The target is the poly-beta-hydroxybutyrate-responsive repressor from Veillonellaceae.

Target sequence: MNKTQQHRHLPAFILLQLAQHSAHGGALYNALIQDIPDFQCDTAAIYRTLKQLEKEDAVIFSWDTSHAGPARKIYSITPIGYKQLAFWKSDMEQRSKRLHYFLNTYETLKLDKTEL

Starting nanobody, numbered sequentially rather than by an antibody scheme: QVQLVETGGGLVQAGGSLRLSCAASGRTDLIMVMAWFRQAPGTEREFVALITWDGNTDYADSVKGRFVISRDNDKNMAYLQMNSLKSEDTAIYYCGAGLGSRLPGTPRTLNYDYWGQGTQVTVSS

In silico complex, binder last:
């Protein structure tokens, strides 16, 4: 999946991470890079996506001042964000079916060549 | 902005029942969780029960089997049905609403962004 396709699905994965627990933007970046195979994004894309999700009321933030240093935004998913996540789940299911069809059909072509 | 108003408190004999109501208004579409806490004189505010926006519930051990939390999303109401009441249940009961979750290790009361003024429940012997 190229960067453009990964950025298209970035809202889905951000919502998925926030559905597990609230997090600041740095923790989101680390989770996405570490948990998703071959996933690449920059921090600017994450913060732009968080801003858009906030405009849609899919996420909210609060200020965390509980430790030394500058206050950090803690992002949380909302019920609206869960409805968007359900849409993404359905979209991902359909996409997975199409990818499996492609891969299985490709292997049929190898079988046809073997018969020759 | 979310506003919360509790009703249904009062005096009841031990073994009796009482139903508390919490009416939410404002941006109720952002509420992730509603909960009941209680505070008796000389104690800290303690968790009683919660209900998430999608209907999952949790209870303090001291009230399991006796209290039932429910919600009516169309009316933006949360209810606490309290059965088999004991004198130990005497407290001010507070409704709380949380719009998100906080990081692990945060005190439970900090998960709630809005609070009602509380309603007194008194259980007599």
């Amino acid at each position: 999946m190229n960067k453009t396709q990964q950025h298209r699905h970035l809202p889905a994965f951000i919502l998925l991470q926030l559905a597990q627990h609230s997090a600041h933007g740095g923790a989101l970046y680390n989770a996405l890079i570490q948990d998703i195979p071959d996933f690449q994004c920059d921090t600017a894309a994450i913060y732009r996506t968080l801003k858009q999700l906030e405009k849609e009321d899919a996420v909210i933030f609060s200020w965390d001042t509980s430790h030394a240093g500058p206050a950090r935004k803690i992002y949380s998913i909302t019920p609206i964000g869960y409805k968007q996540l359900a849409f993404w789940k359905s979209d991902m299911e359909q996409r997975s079916k199409r990818l499996h069809y492609f891969l299985n059909t490709y292997e049929t072509l190898k079988l046809d060549k073997t018969e020759l | 902005q979310v506003q919360l108003v509790e009703t249904g408190g009062g005096l009841v004999q031990a073994g009796g029942s009482l139903r508390l109501s919490c009416a939410a208004s404002g941006r109720t579409d952002l509420i992730m969780v509603m909960a009941w806490f209680r505070q008796a004189p000389g104690t800290e505010r303690e968790f009683v029960a919660l209900i998430t926006w999608d209907g999952n519930t949790d209870y303090a051990d001291s009230v399991k089997g006796r209290f039932v939390i429910s919600r009516d999303n169309d009316k933006n109401m949360a209810y606490l049905q309290m059965n088999s009441l004991k004198s130990e249940d005497t407290a001010i009961y507070y409704c709380g609403a949380g719009l998100g979750s906080r990081l692990p290790g945060t005190p439970r009361t900090l998960n709630y962004d809005y609070w009602g003024q509380g309603t007194q429940v008194t259980v007599s012997s």

None of these binders has been made or assayed; all structures and outcomes are computed predictions.

The first mutant is I31N/L99S. In the starting binder, Ile31 of CDR1 grazes target Pro79, and Leu99 of CDR3 rests against target Ile60. How does predicted binding respond?

Result: It is impaired, and the starting design remains the current lead. The mutant cannot be placed reliably on the target. Both swaps trade a hydrophobic side chain for a polar one, and uncovering target Ile60 is one plausible cost.

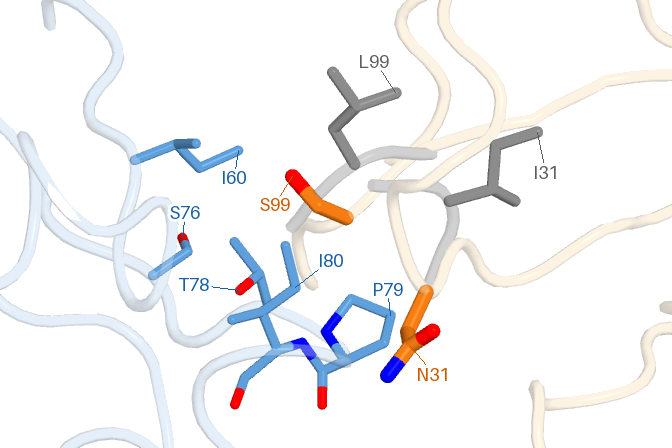
L99S and I31N laid onto the earlier pose near target Ile60 and Pro79, with old side chains gray, new ones orange and target residues blue. Throughout, dashed lines are the polar contacts of just the one model drawn; some don't hold up in repeat predictions, and the text doesn't count them.

In the binder, Met32 lies against target Ile77, Thr78, Pro79 and Tyr82, Asp54 has no lasting contact, and Ser101 hydrogen-bonds to target Ser22. Would M32F/D54P/S101Y be a stronger or a weaker candidate?

Result: Weaker, the prediction suggests. No dependable binding geometry emerges. Three rings arrive at once, one in each binding loop, and their effects cannot be separated here.

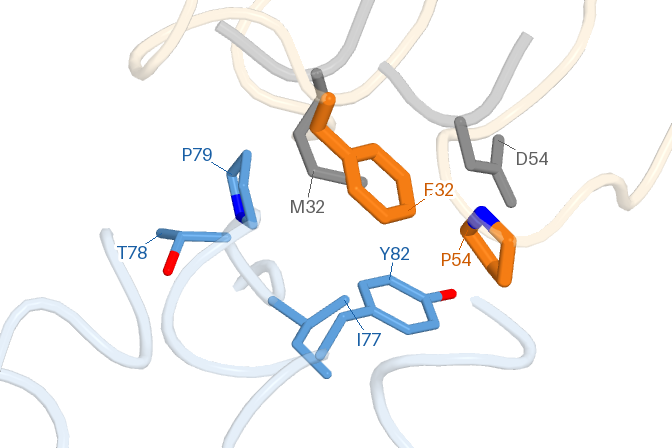
M32F and D54P beside target Ile77, Thr78, Pro79 and Tyr82.

I31W/M32D/L103Q replaces the binder's Ile31, at the edge of target Pro79, Met32, on the patch around target Pro79 and Tyr82, and Leu103, against target Ile74. Will it let the binder engage the target more strongly?

Result: No, less strongly, as modelled. The mutant's position is uncertain. Aspartate would bring a charge onto a largely nonpolar patch, which is usually costly, though the other swaps may contribute.

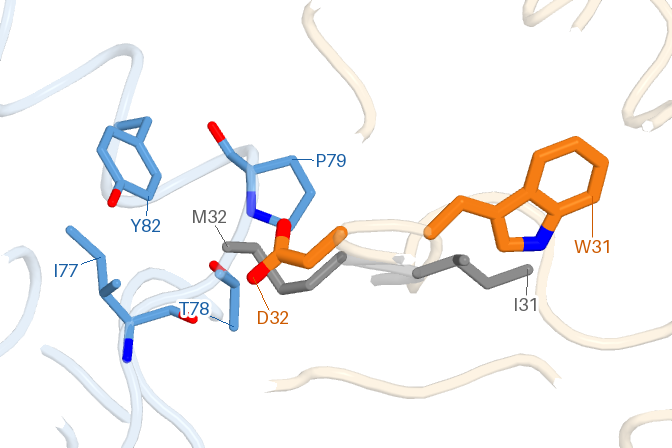
M32D and I31W laid onto the earlier pose, with target Ile77, Thr78, Pro79 and Tyr82.

M32F/W53Y/D54P changes the binder around that same patch. Met32 and Trp53 both lean on target Pro79 and Tyr82, while Asp54 has no regular partner. What is the binding verdict?

Result: Favorable, with stronger predicted binding, and this mutant becomes the current lead. Phe32, Tyr53 and Pro54 all meet target Tyr82, and Tyr53 also covers target Pro79. Elsewhere, binder Asp29 gains contact with target Ile80. A cluster of rings probably suits the target's tyrosine and proline, which offer broad surfaces for packing. M32F/D54P lost when joined to S101Y, so the accompanying swap matters.

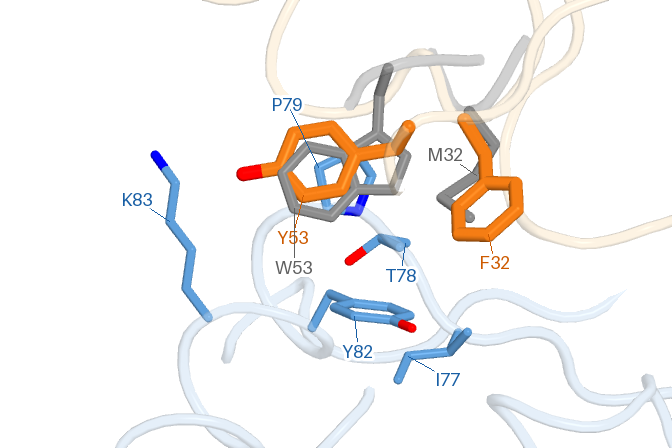
M32F and W53Y with target Ile77, Thr78, Pro79, Tyr82 and Lys83.

In the new lead, Ile31 brushes target Pro79, and Gly100 skims target Ile60, Ser76, Ile77 and Thr78. Ser101 now hydrogen-bonds to the backbone of target Ile77 through both its backbone and its side chain. Does I31T/G100A/S101G bind less well than the current lead?

Result: Yes, far less well in the prediction. No trustworthy pose is found. Glycine at 101 removes a bonding hydroxyl, and alanine at 100 may crowd a close approach to the target's strand.

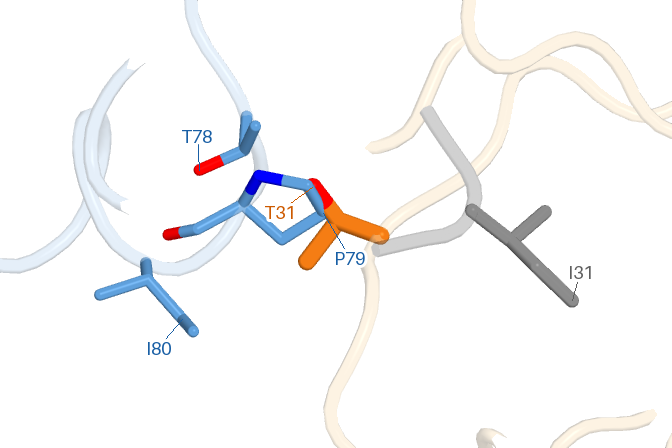
I31T laid onto the earlier pose near target Thr78, Pro79 and Ile80.

S101Y/L103T replaces the binder's Ser101, bonded to target Ile77, and Leu103, which no longer has a stable contact. How would you characterise the binding outcome?

Result: Predicted binding is severely impaired. The arrangement of the complex is unresolved. In this version of CDR3, a bulky tyrosine may be unable to make up for the serine's side-chain bond.

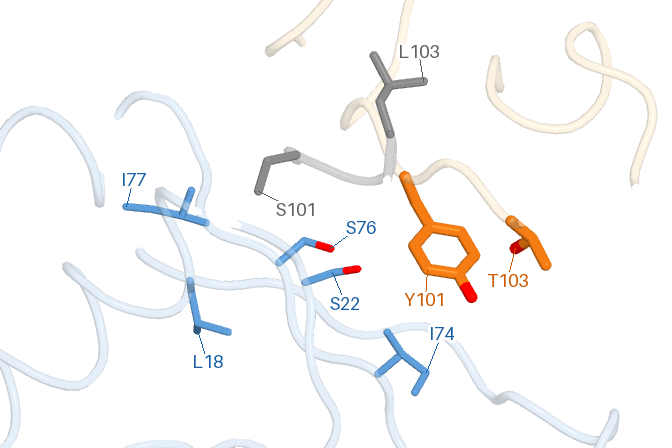
S101Y and L103T laid onto the earlier pose, with target Leu18, Ser22, Ile74, Ser76 and Ile77.

G98E/L99R/L103T alters loosely engaged positions in CDR3. Leu99 only grazes target Ile60, and Gly98 and Leu103 touch nothing on the target consistently. Would this be a stronger or a weaker candidate?

Result: Stronger, by prediction, and it takes over as the current lead. Arg99 lies against target Ile60, presumably using the hydrocarbon part of its long side chain. Glu98 stays out of steady contact, and Thr103 brushes target Ser22. Binder Phe32 gains target Ala19, and Ser101 gains target His21 and Ser22. Meanwhile Arg27 loses its salt bridge to target Asp57, and Asp29 and Leu30 leave target Ile80 and Thr78. The gain may come from a shift of grip toward CDR3.

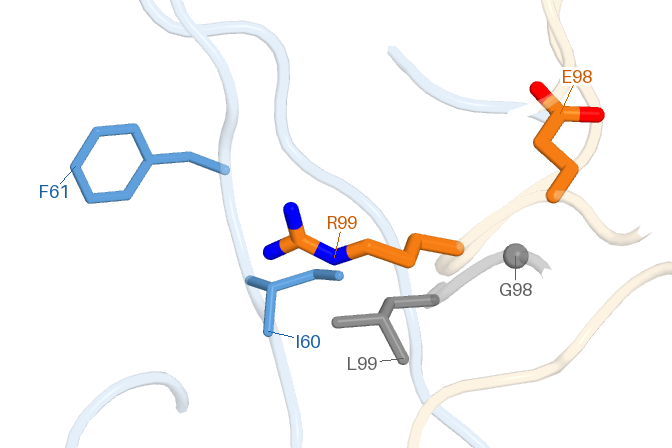
L99R and G98E near target Ile60 and Phe61.

The binder's Ser101 now sits against target His21, Ser22 and Ser76 and hydrogen-bonds to target Leu18, Ser76 and Ile77. Thr109 makes no regular contact. Will S101Y/T109S let the binder engage the target more strongly?

Result: Yes, more strongly in the model, and both swaps join the current lead. Tyr101 keeps the backbone-to-backbone bond with target Ile77 and rests on target Ala19, which Phe32 gives up. Arg27, Asp29 and Leu30 recover their contacts with target Asp57, Ile80 and Thr78. This design differs from the unsuccessful S101Y/L103T mutant only by G98E/L99R/T109S, so the tyrosine's value seems to depend on the surrounding loop.

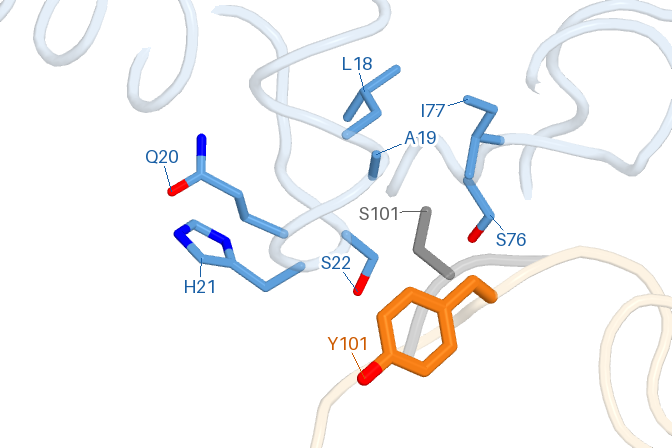
S101Y with target Leu18 through Ser22, Ser76 and Ile77.

The backbone of binder Arg102 hydrogen-bonds to target Ser22, while Leu110 and Asn111 have no lasting target contact. What is the binding verdict on R102Q/L110I/N111G?

Result: Unfavorable, with weaker computed binding. Gln102 loses the bond and only skims target Ser22, Ser62 and Ser76, and the other new residues find no partner. Since the bond came from the backbone, the swaps may have changed how the loop sits.

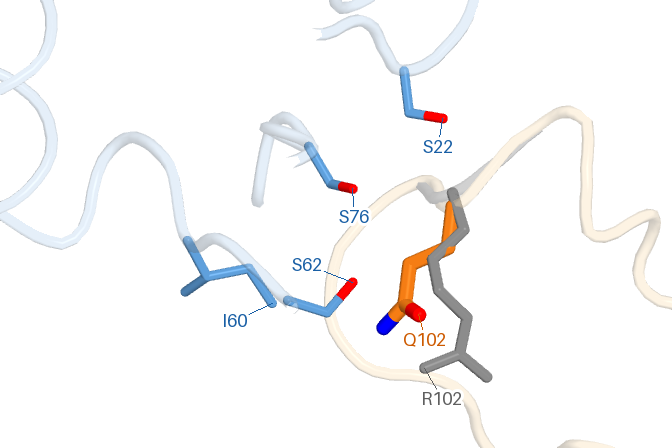
R102Q near target Ser22, Ile60, Ser62 and Ser76.

D58N/R102Q again replaces binder Arg102, the partner of target Ser22, this time with Asp58, a CDR2 residue without a steady contact. Does it bind less well than the current lead?

Result: Yes, it is expected to bind much less well. Asn58 gains nothing, and Gln102 makes only glancing contact with target Ser22 and Ser76. The same hydrogen bond disappears, which casts suspicion on the shared R102Q.

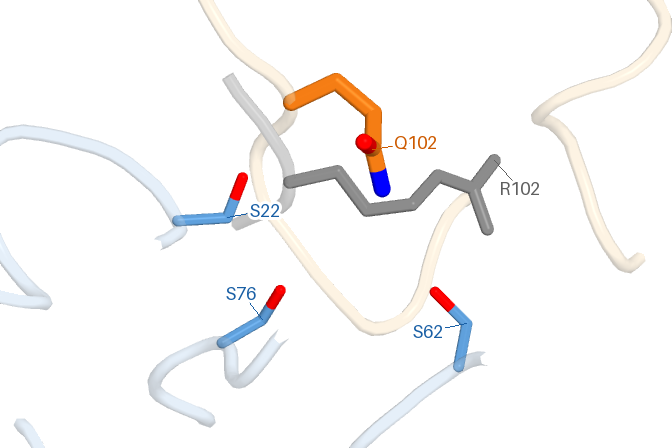
R102Q beside target Ser22, Ser62 and Ser76.

In the current lead, Phe32 covers target Ile77, Thr78, Pro79 and Tyr82, Tyr53 shares the last two, and Arg99 lies on target Ile60. How would you describe the outcome of F32Y/Y53E/R99G?

Result: Modelled binding is greatly impaired. The mutant has no reliable placement. Glutamate would put a charge where a ring packed, glycine leaves no side chain for target Ile60, and Tyr32 adds a hydroxyl. Any of these could hurt.

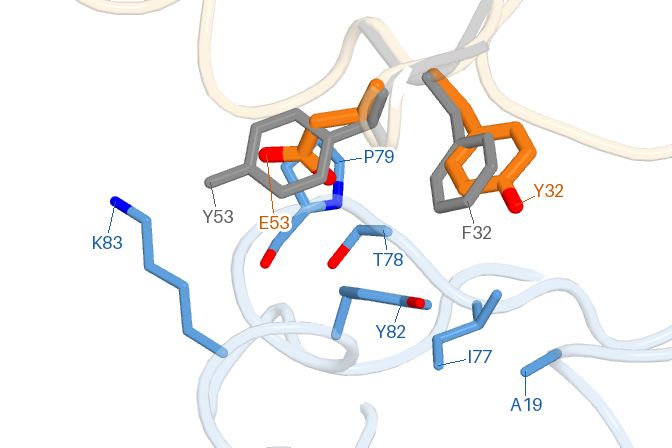
F32Y and Y53E laid onto the earlier pose near target Ala19, Ile77, Pro79 and Tyr82.

R27Y/D29I/F32Y falls entirely in CDR1. Arg27 forms the salt bridge with target Asp57, Asp29 touches target Ile80, and Phe32 occupies the patch by target Tyr82. Is this a stronger or a weaker candidate?

Result: Far weaker, according to the prediction. Its contacts cannot be read with confidence. Tyrosine at 27 cannot form a salt bridge, and the hydroxyl at 32 may be buried without a partner.

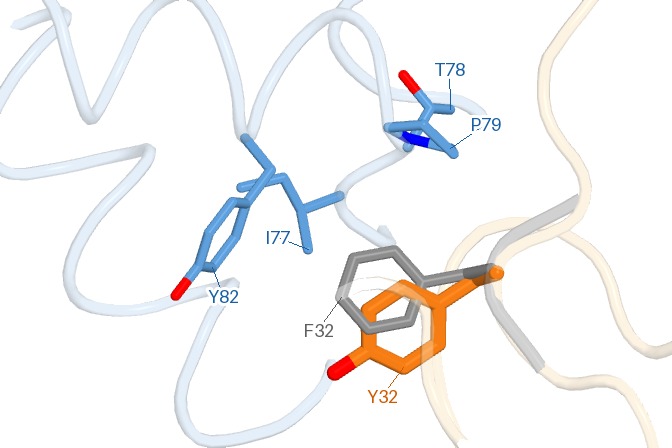
F32Y laid onto the earlier pose, with target Ile77, Thr78, Pro79 and Tyr82.

The binder's Tyr101 rests on target Ala19 and bonds to target Ile77, while Arg102 bonds to target Ser22 and Thr103 brushes it. Will Y101W/R102Q/T103Y engage the target more strongly?

Result: No, much less strongly, as computed. Both hydrogen bonds and the packing on target Ala19 vanish, leaving all three new residues in faint contact around target Ser22. The larger rings may hold the loop away, although R102Q is also present.

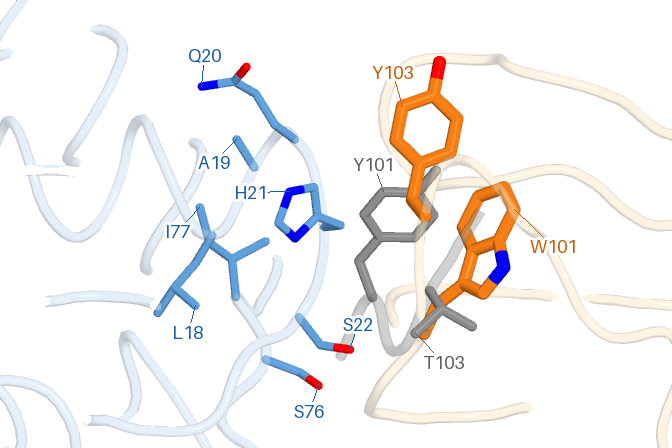
Y101W and T103Y with target Leu18 through Ser22, Ser76 and Ile77.

R102Q/L110I replaces binder Arg102, bonded to target Ser22, and the noncontacting Leu110, but keeps Asn111. What is the verdict on this pair?

Result: Very unfavorable, with far weaker predicted binding. Gln102 again merely skims target Ser22, Ser62 and Ser76, and binder Tyr101 slips off target Ala19. The mutant that also carried N111G lost less, so Gly111 may soften the damage, though it makes no direct contact that would explain this.

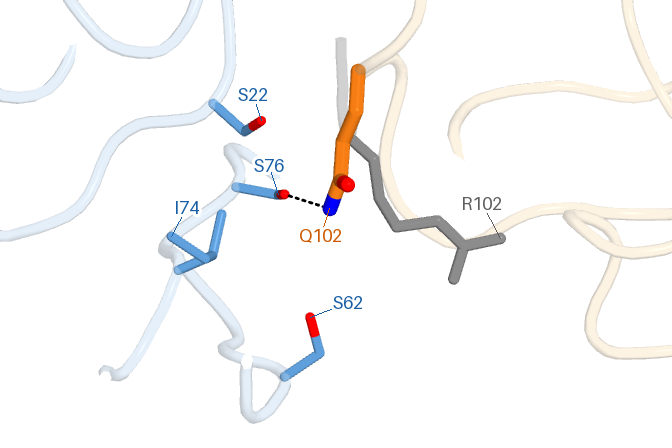
R102Q near target Ser22, Ser62, Ile74 and Ser76.

R27Y/F32Y/Y53L replaces binder Arg27, paired with target Asp57, and both aromatic residues on target Pro79 and Tyr82. Does it bind less well than the current lead?

Result: Yes, far less well in the model. No convincing complex emerges. Arg27's charge is gone, and leucine may cover the patch less fully than a ring. Every mutant with F32Y has fared badly, but each also changed other contact residues.

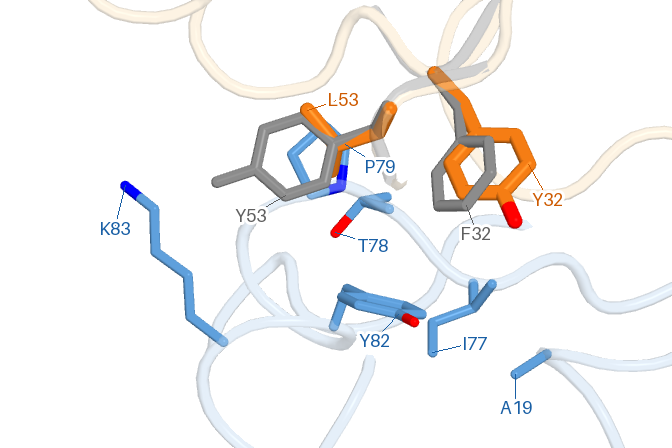
F32Y and Y53L laid onto the earlier pose near target Ala19, Ile77, Pro79 and Tyr82.

In the binder, Arg27 pairs with target Asp57, Ile31 grazes target Pro79, and Pro54 sits against target Tyr82. What does R27T/I31F/P54E do to binding?

Result: It is predicted to impair binding sharply. The pose is again uncertain. Threonine cannot replace the salt bridge, and a flexible, charged glutamate probably suits target Tyr82 less well than proline. The bulk of Phe31 may also matter.

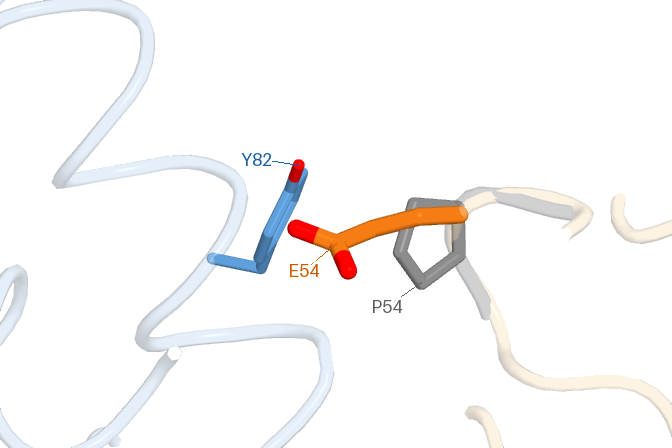
P54E laid onto the earlier pose beside target Tyr82.

The best design overall carries M32F/W53Y/D54P, G98E/L99R/L103T and S101Y/T109S. It is predicted to bind far better than the starting nanobody, with moderate confidence in the modelled interface.

Final sequence: QVQLVETGGGLVQAGGSLRLSCAASGRTDLIFVMAWFRQAPGTEREFVALITYPGNTDYADSVKGRFVISRDNDKNMAYLQMNSLKSEDTAIYYCGAERGYRTPGTPRSLNYDYWGQGTQVTVSS

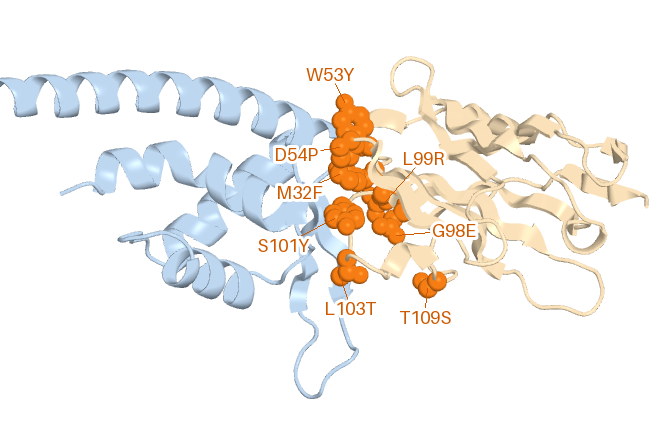
The whole final complex, with the target pale blue, the binder pale orange and side chains that differ from the start as orange spheres.

The predictions favor a binder that covers target Pro79 and Tyr82 with rings: phenylalanine at 32, tyrosine at 53 and proline at 54. Beside them, a positive side chain at 27 pairs with target Asp57, while Asp29 and Leu30 rest on target Ile80 and Thr78, although one improvement came without these flanking contacts.

In CDR3, they favor a long side chain at 99 against target Ile60, and a loop whose backbone bonds to target Ile77 from position 101 and to target Ser22 from Arg102. Tyrosine at 101 reaches target Ala19, but succeeded only alongside Glu98, Arg99, Thr103 and Ser109.

The predictions argue against acidic residues at 32, 53 or 54, tyrosine at 32, very small residues at 99, glutamine at 102 and the loss of Arg27. No mutant that replaced Ile31 improved either. Because the swaps came in groups, these preferences are best supported as combinations.